# A nanobody against a DUF1797 family protein

The target is a DUF1797 family protein from Bacillaceae.

Target sequence: MNQQEVKNILMNLQNKQYIESDITHTFSENNTAVFSVKYLKNDQTFEVIQIETNSLQRFDNVDSAVHCINNLIAK

Starting nanobody, numbered sequentially along its chain: QVQLQESGGGLVQPGGSLRLSCIASGRFLDNYEMGWFRQVPGKERTFVSGILSSGRFSYYVNSVKGRFTISRDRAKNTVYLQMNSLKPEDTAVYYCAAGGFFSPDYYWGQGTQVTVSS

Structure prediction before any mutation:
């Protein structure tokens, strides 16, 4: 999987030009939601939620969030 | 180097459905993320949905999740956006986009108008 592809998506989440306020991106595989990510501008934090387990992880930088997401999609 | 042509827009009543198509041509198309953006006059383009270069994962803004489905047919170099349960706020020009692997910048189509009105 191309790590730059995910990084570009997350950097676009940080960029207000594409996103109005607290926009969540839901990632689906075969039409089944697997995880979601949003960027909290006031906290400068990414939140990644794995939907099956309802577990939440927070990251204060884009590279850590990219690493988390790439591990989720590498499976 | 990549050319994109959208089709399938039109006028539809609230609650209706449309399917947008985007035919791509160019080199290294299998390496591109593909997606859909929309623009209301006087505002900047906003992201709607994307599909990773592998086609394995798709992603959506929350406002269209559950209503819109993105898919791609790699053999036809075509990306689709199935739009169900359309609302007046979905009214916009919809643009197909390609990017991701080589640059954060996107190649853009010319756009197709979607109007949701009774």
């Amino acid at each position: 999987m191309n790590q730059q592809e995910v990084k570009n998506i997350l950097m676009n989440l940080q960029n207000k030009q594409y996103i109005e306020s607290d926009i969540t991106h839901t990632f689906s595989e075969n039409n089944t939601a697997v995880f979601s990510v949003k960027y909290l501008k006031n906290d400068q934090t990414f939140e990644v939620i794995q939907i099956e387990t309802n577990s939440l992880q927070r990251f204060d930088n884009v590279d850590s969030a990219v690493h988390c997401i790439n591990n989720l999609i590498a499976k | 180097q990549v050319q994109l042509q959208e089709s399938g827009g039109g006028l539809v009543q609230p609650g209706g459905s449309l399917r947008l198509s985007c035919i791509a041509s160019g080199r290294f198309l299998d390496n591109y993320e593909m997606g859909w953006f929309r623009q209301v006059p006087g505002k900047e383009r906003t992201f709607v949905s994307g599909i990773l270069s592998s086609g394995r994962f798709s992603y959506y803004v929350n406002s269209v999740k559950g209503r819109f489905t993105i898919s791609r047919d790699r053999a036809k170099n075509t990306v689709y956006l199935q739009m169900n349960s359309l609302k007046p706020e979905d009214t916009a020009v919809y643009y197909c986009a390609a990017g991701g692997f080589f640059s954060p910048d996107y190649y853009w189509g010319q756009g197709t108008q979607v109007t949701v009105s009774s």

All structures and binding changes here are computed rather than measured.

## CDR2 and the target's strand and helices

How do the binder swaps R56E and F57L alter the interaction with the target?

Prediction: It weakens, leaving the starting design as the incumbent, the best so far. Binder R56 forms a salt bridge with target E29, while F57 rests against target E29, V34 and I73. The mutant has no reliable pose, but a glutamate would plausibly repel E29.

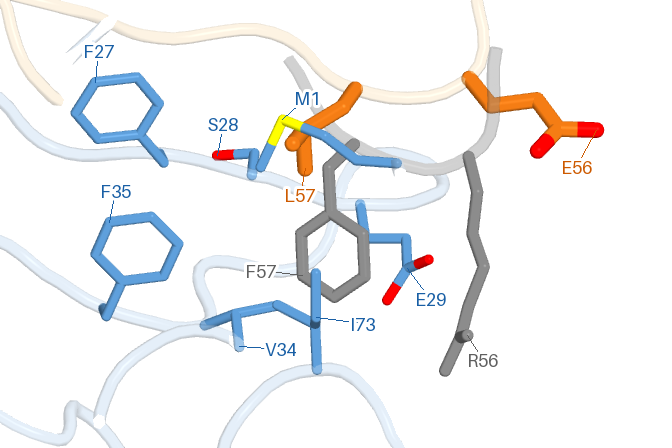
R56E and F57L near target E29, V34 and I73, with old side chains gray, new ones orange and target residues blue. Dashes in these pictures mark polar contacts in a single prediction; the discussion ignores those that don't recur across predictions.

How does the S53Y and F57N mutant stack up against the incumbent?

Prediction: Behind it. Binder S53 hydrogen-bonds to target E5 through both backbone and side chain. The mutant's placement is uncertain; tyrosine may crowd E5, and polar asparagine may suit target I73 poorly.

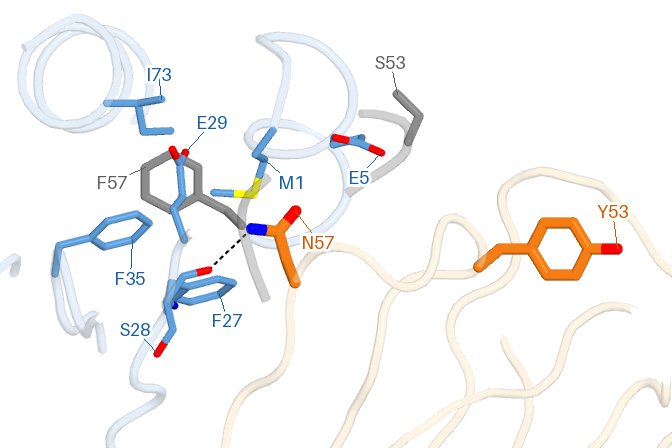
S53Y and F57N with target E5, E29 and I73.

In which direction do Y59N and G100S push binding?

Prediction: Downward. Binder Y59 lies against target I9 and F27, and the G100 backbone hydrogen-bonds to target N8. No dependable pose emerges, though losing an aromatic ring beside hydrophobic residues is a likely cost.

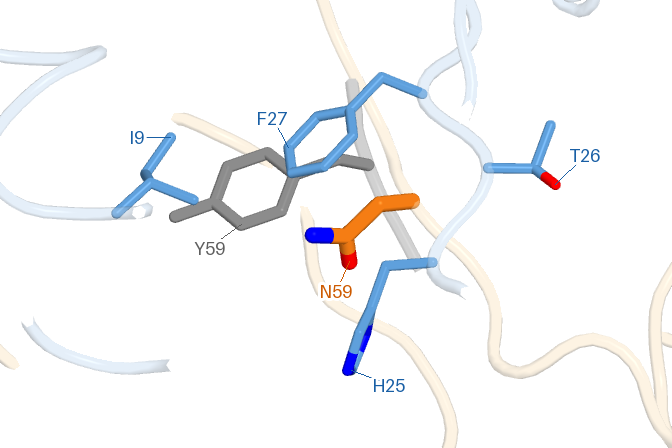
Y59N beside target I9, H25 and F27.

What do S53D and F57K do to the interaction?

Prediction: They diminish it. The new contacts are unresolved, but aspartate could bring a negative charge up to target E5, and lysine puts a charge where phenylalanine covers hydrophobic surface.

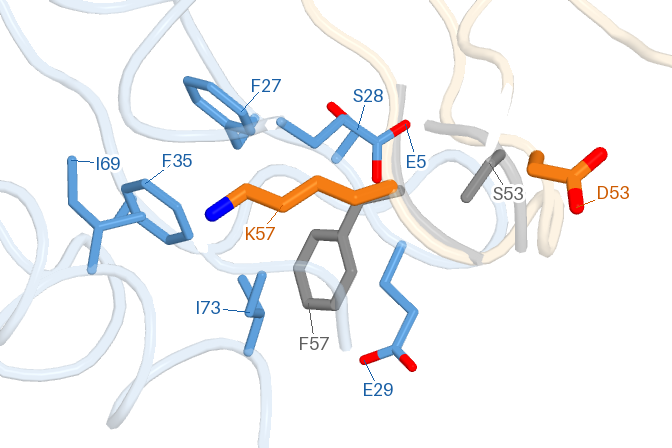
S53D and F57K laid onto the incumbent's pose, near target E5, E29 and I73.

Where does the F57I and S58T mutant stand on binding?

Prediction: Below the incumbent. Binder S58 pairs backbone to backbone with target S28, next to the patch under F57. Both replacements branch close to the backbone and might disturb that fit, although the mutant cannot be placed with confidence.

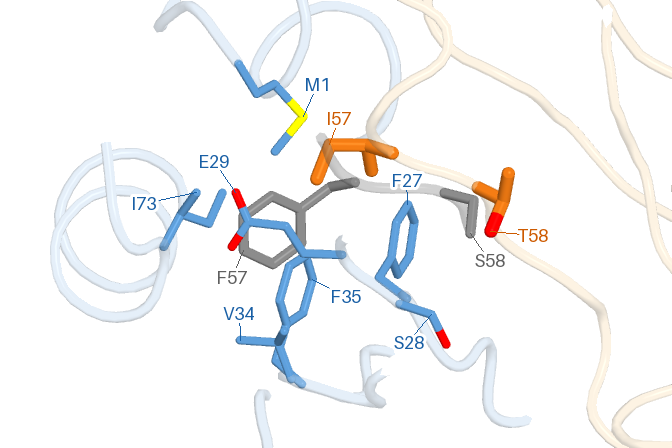
F57I and S58T with target F27, S28 and E29.

## CDR3 and the region around target N12

Which way do F57L and G99Q move binding?

Prediction: Sharply upward, and this mutant becomes the incumbent. Binder G99 has no steady contact, whereas Q99 reaches target N12 with a hydrogen bond, a natural pairing of amides. L57 keeps contact with target E29 and I73 but gives up V34. Binder F101, F102 and Y106 also gain packing against target E5, Q4 and K16, respectively. A better-seated CDR3 may explain the gain, but neither swap is tested alone.

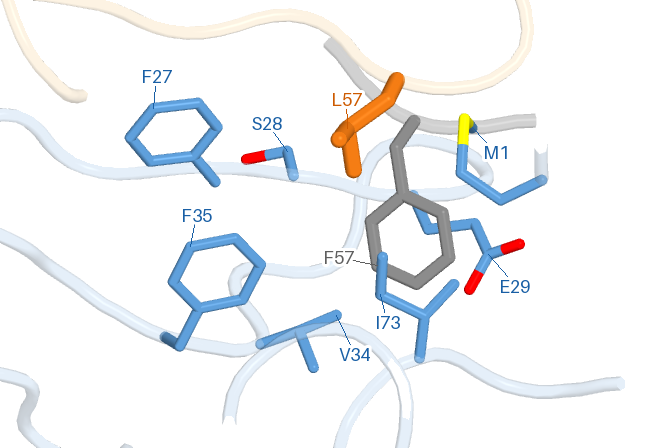
F57L among target E29, V34 and I73.

How do S53R and Y106R change the interaction?

Prediction: It is greatly diminished. Binder R53 gains a salt bridge with target E5, but R106 only grazes target N12, where tyrosine supplies a hydrogen bond along with packing against target K16 and Y18. Binder F47 also loses its backbone bond to Y18. These losses apparently outweigh the new charge pair.

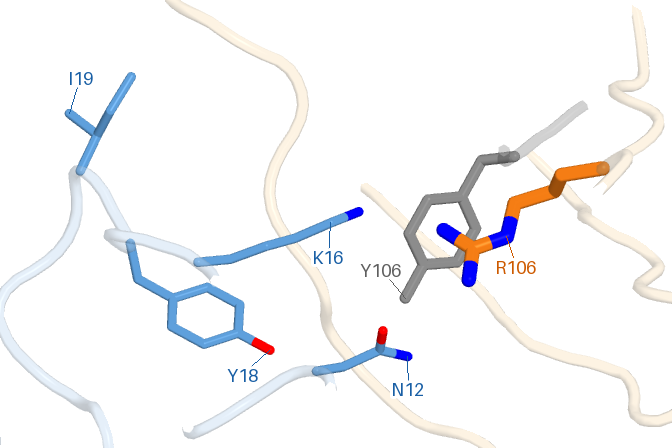
Y106R beside target N12, K16 and Y18.

How does P104L compare with the incumbent?

Prediction: Roughly level, so the swap is not kept. Binder L104 retains the backbone hydrogen bond to target K16 and adds contact with target M11. Meanwhile binder E33 comes close to the like-charged target E5, perhaps offsetting the extra packing.

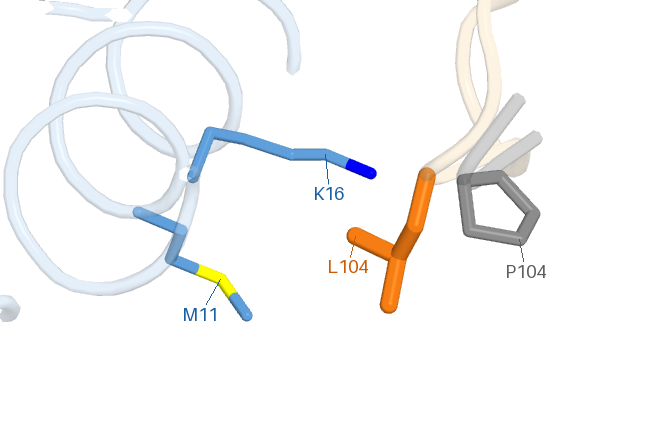
P104L with target M11 and K16.

## CDR2 between target E5 and E29

In which direction does L57I push binding?

Prediction: Steeply downward. Isoleucine touches target E29 and I73 just as leucine does. Elsewhere, binder F47 loses target I19 and binder Y59 gains target H25. These small shifts do not explain so large a drop.

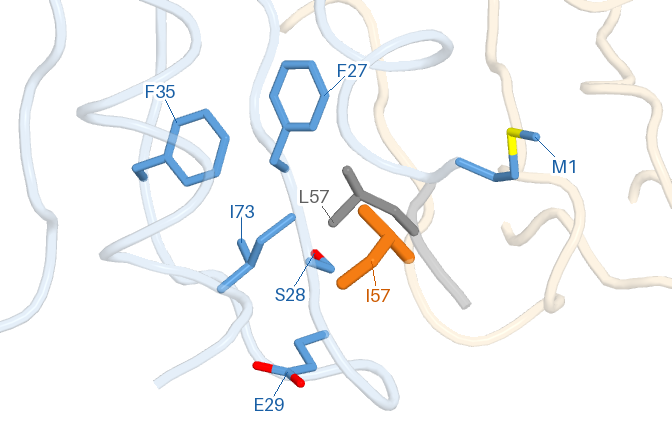
L57I near target F27, E29 and I73.

What happens to the interaction with L52H and Q99Y?

Prediction: It becomes much weaker. Binder L52 sits against target E5 and I9, and Q99 bonds to target N12. With no trustworthy pose, one can only infer that histidine is too polar or tyrosine too bulky.

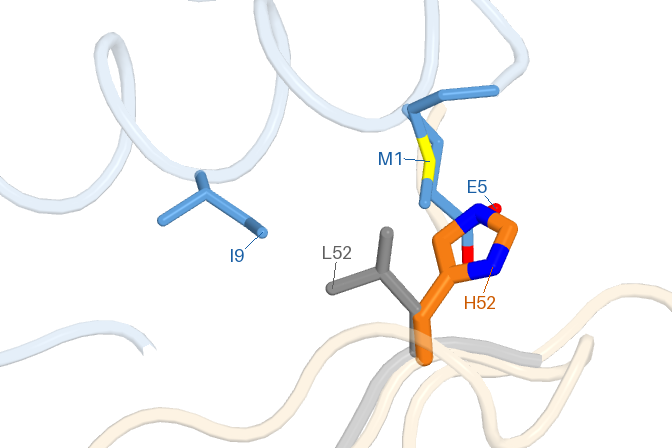
L52H laid onto the incumbent's pose, beside target E5 and I9.

How does the R56E and Y106R mutant measure up?

Prediction: Far behind the incumbent, and without a settled pose. The swaps remove the arginine paired with target E29 and the tyrosine bonded to target N12. Each also appears in an earlier losing mutant, but never alone.

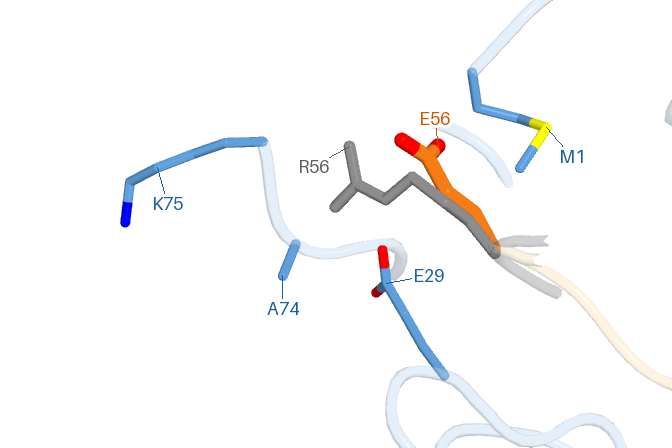
R56E laid onto the incumbent's pose, near target E29 and K75.

Which way do L52I and S53N send binding?

Prediction: Downward. Binder I52 touches target E5 but no longer I9, and N53 keeps only the backbone bond to E5. Binder F47 loses its backbone bond to target Y18, and binder E33 nears the negative charge of E5.

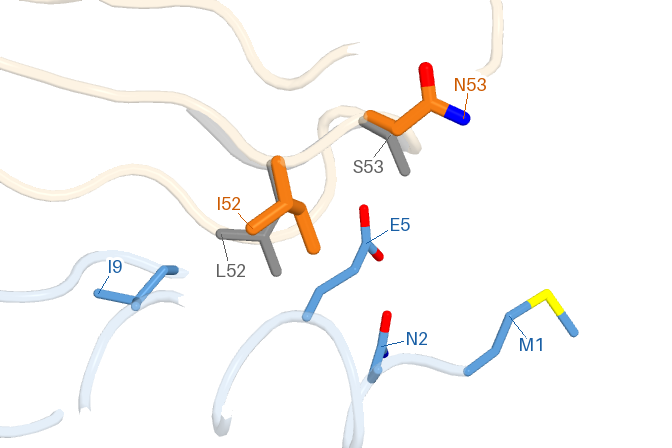
L52I and S53N with target E5 and I9.

How does L52I alone alter the interaction?

Prediction: It is enhanced, and the swap joins the incumbent. Binder I52 again keeps target E5 and drops I9, so the contacts leave the gain unexplained. The comparison does point to S53N as the previous mutant's liability, possibly through the loss of serine's side-chain hydrogen bond.

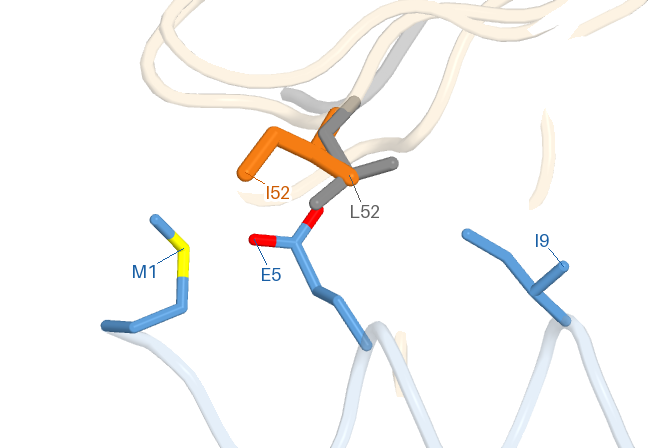
L52I beside target M1, E5 and I9.

How does the S53F and S58R mutant fare against the incumbent?

Prediction: It trails by a wide margin. Two small binder serines, bonded to target E5 and S28, give way to large side chains. The pose is uncertain, but phenylalanine cannot replace the hydroxyl's bond, and either newcomer may crowd the interface.

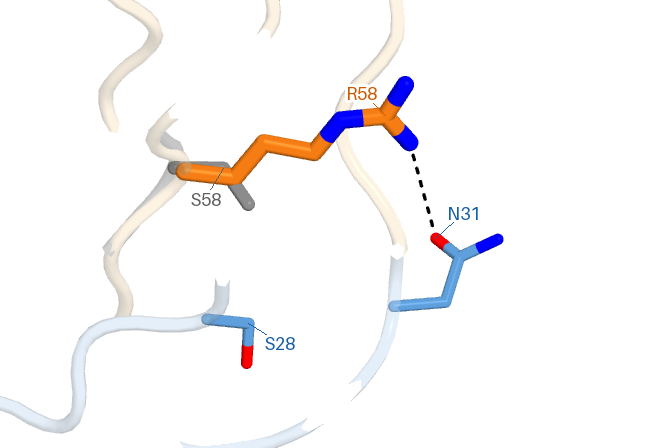
S58R near target S28 and N31.

Where do R56L and Y59D take binding?

Prediction: A long way down. Leucine cannot form the salt bridge to target E29, and aspartate brings charge to a position facing hydrophobic target I9 and F27. Either could be responsible, and the model finds no convincing arrangement.

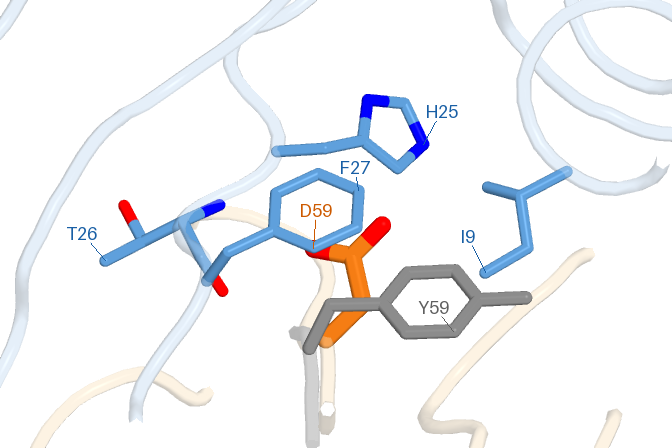
Y59D laid onto the incumbent's pose, with target I9 and F27.

## CDR1 and CDR3 along the target helix

What effect do E33T and P104L have on the interaction?

Prediction: They strengthen it, and both are kept. Binder T33 hydrogen-bonds to target E5, replacing a close approach of like charges. L104 trades the backbone bond to target K16 for packing against target N8 and M11, and binder R45 gains contact with target Y18. Since P104L alone is about neutral earlier, charge relief is a plausible cause, though the background and leucine's contacts differ here.

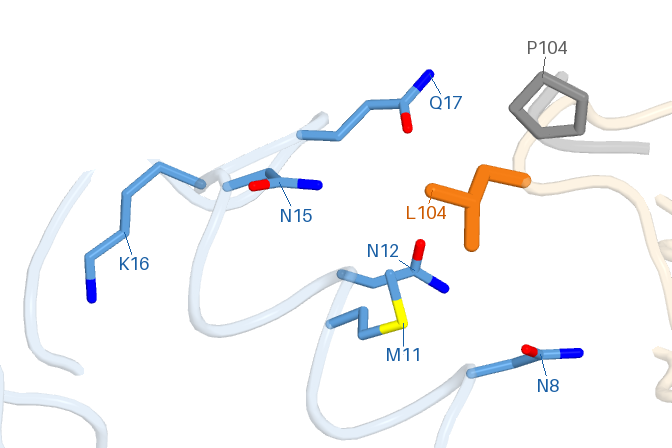
P104L among target N8, M11 and K16.

## The whole interface

The best design carries E33T, L52I, F57L, G99Q and P104L. It is predicted to bind far better than the start, with a confidently modelled interface.

Final sequence: QVQLQESGGGLVQPGGSLRLSCIASGRFLDNYTMGWFRQVPGKERTFVSGIISSGRLSYYVNSVKGRFTISRDRAKNTVYLQMNSLKPEDTAVYYCAAQGFFSLDYYWGQGTQVTVSS

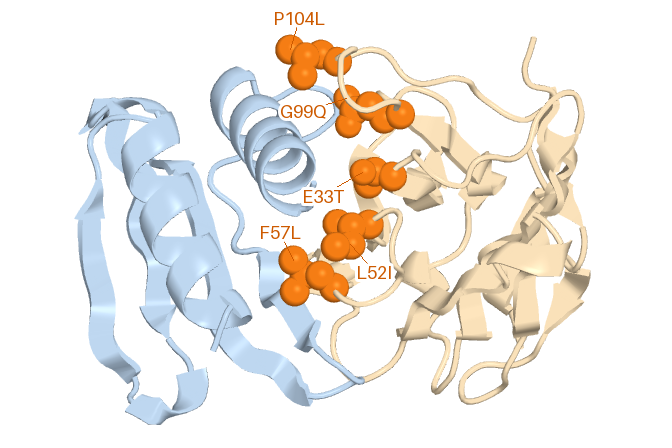
The final complex, with the target pale blue, the binder pale orange and side chains that differ from the start as orange spheres.

Along the target's strand, the predictions favor backbone pairing of binder S58, Y60 and N62 with target S28, T26 and T24. Beside it they favor arginine at 56 for target E29, tyrosine at 59 over target I9 and F27, and leucine at 57, which finally rests on F27. Binder framework residues F37, R45, F47 and W108 gather around target Y18.

At the helix, they favor small hydroxyl side chains at binder 33 and 53, plus isoleucine at 52, around target E5. Glutamine at 99 and tyrosine at 106 supply hydrogen bonds to target N12, and leucine at 104 is accommodated against target M11.

The clearest things to avoid are isoleucine at 57 and asparagine at 53. On the less direct evidence of paired swaps, the predictions also disfavor acidic side chains facing target E5 or E29, bulky replacements for binder S53 or S58, and loss of the tyrosines at 59 and 106.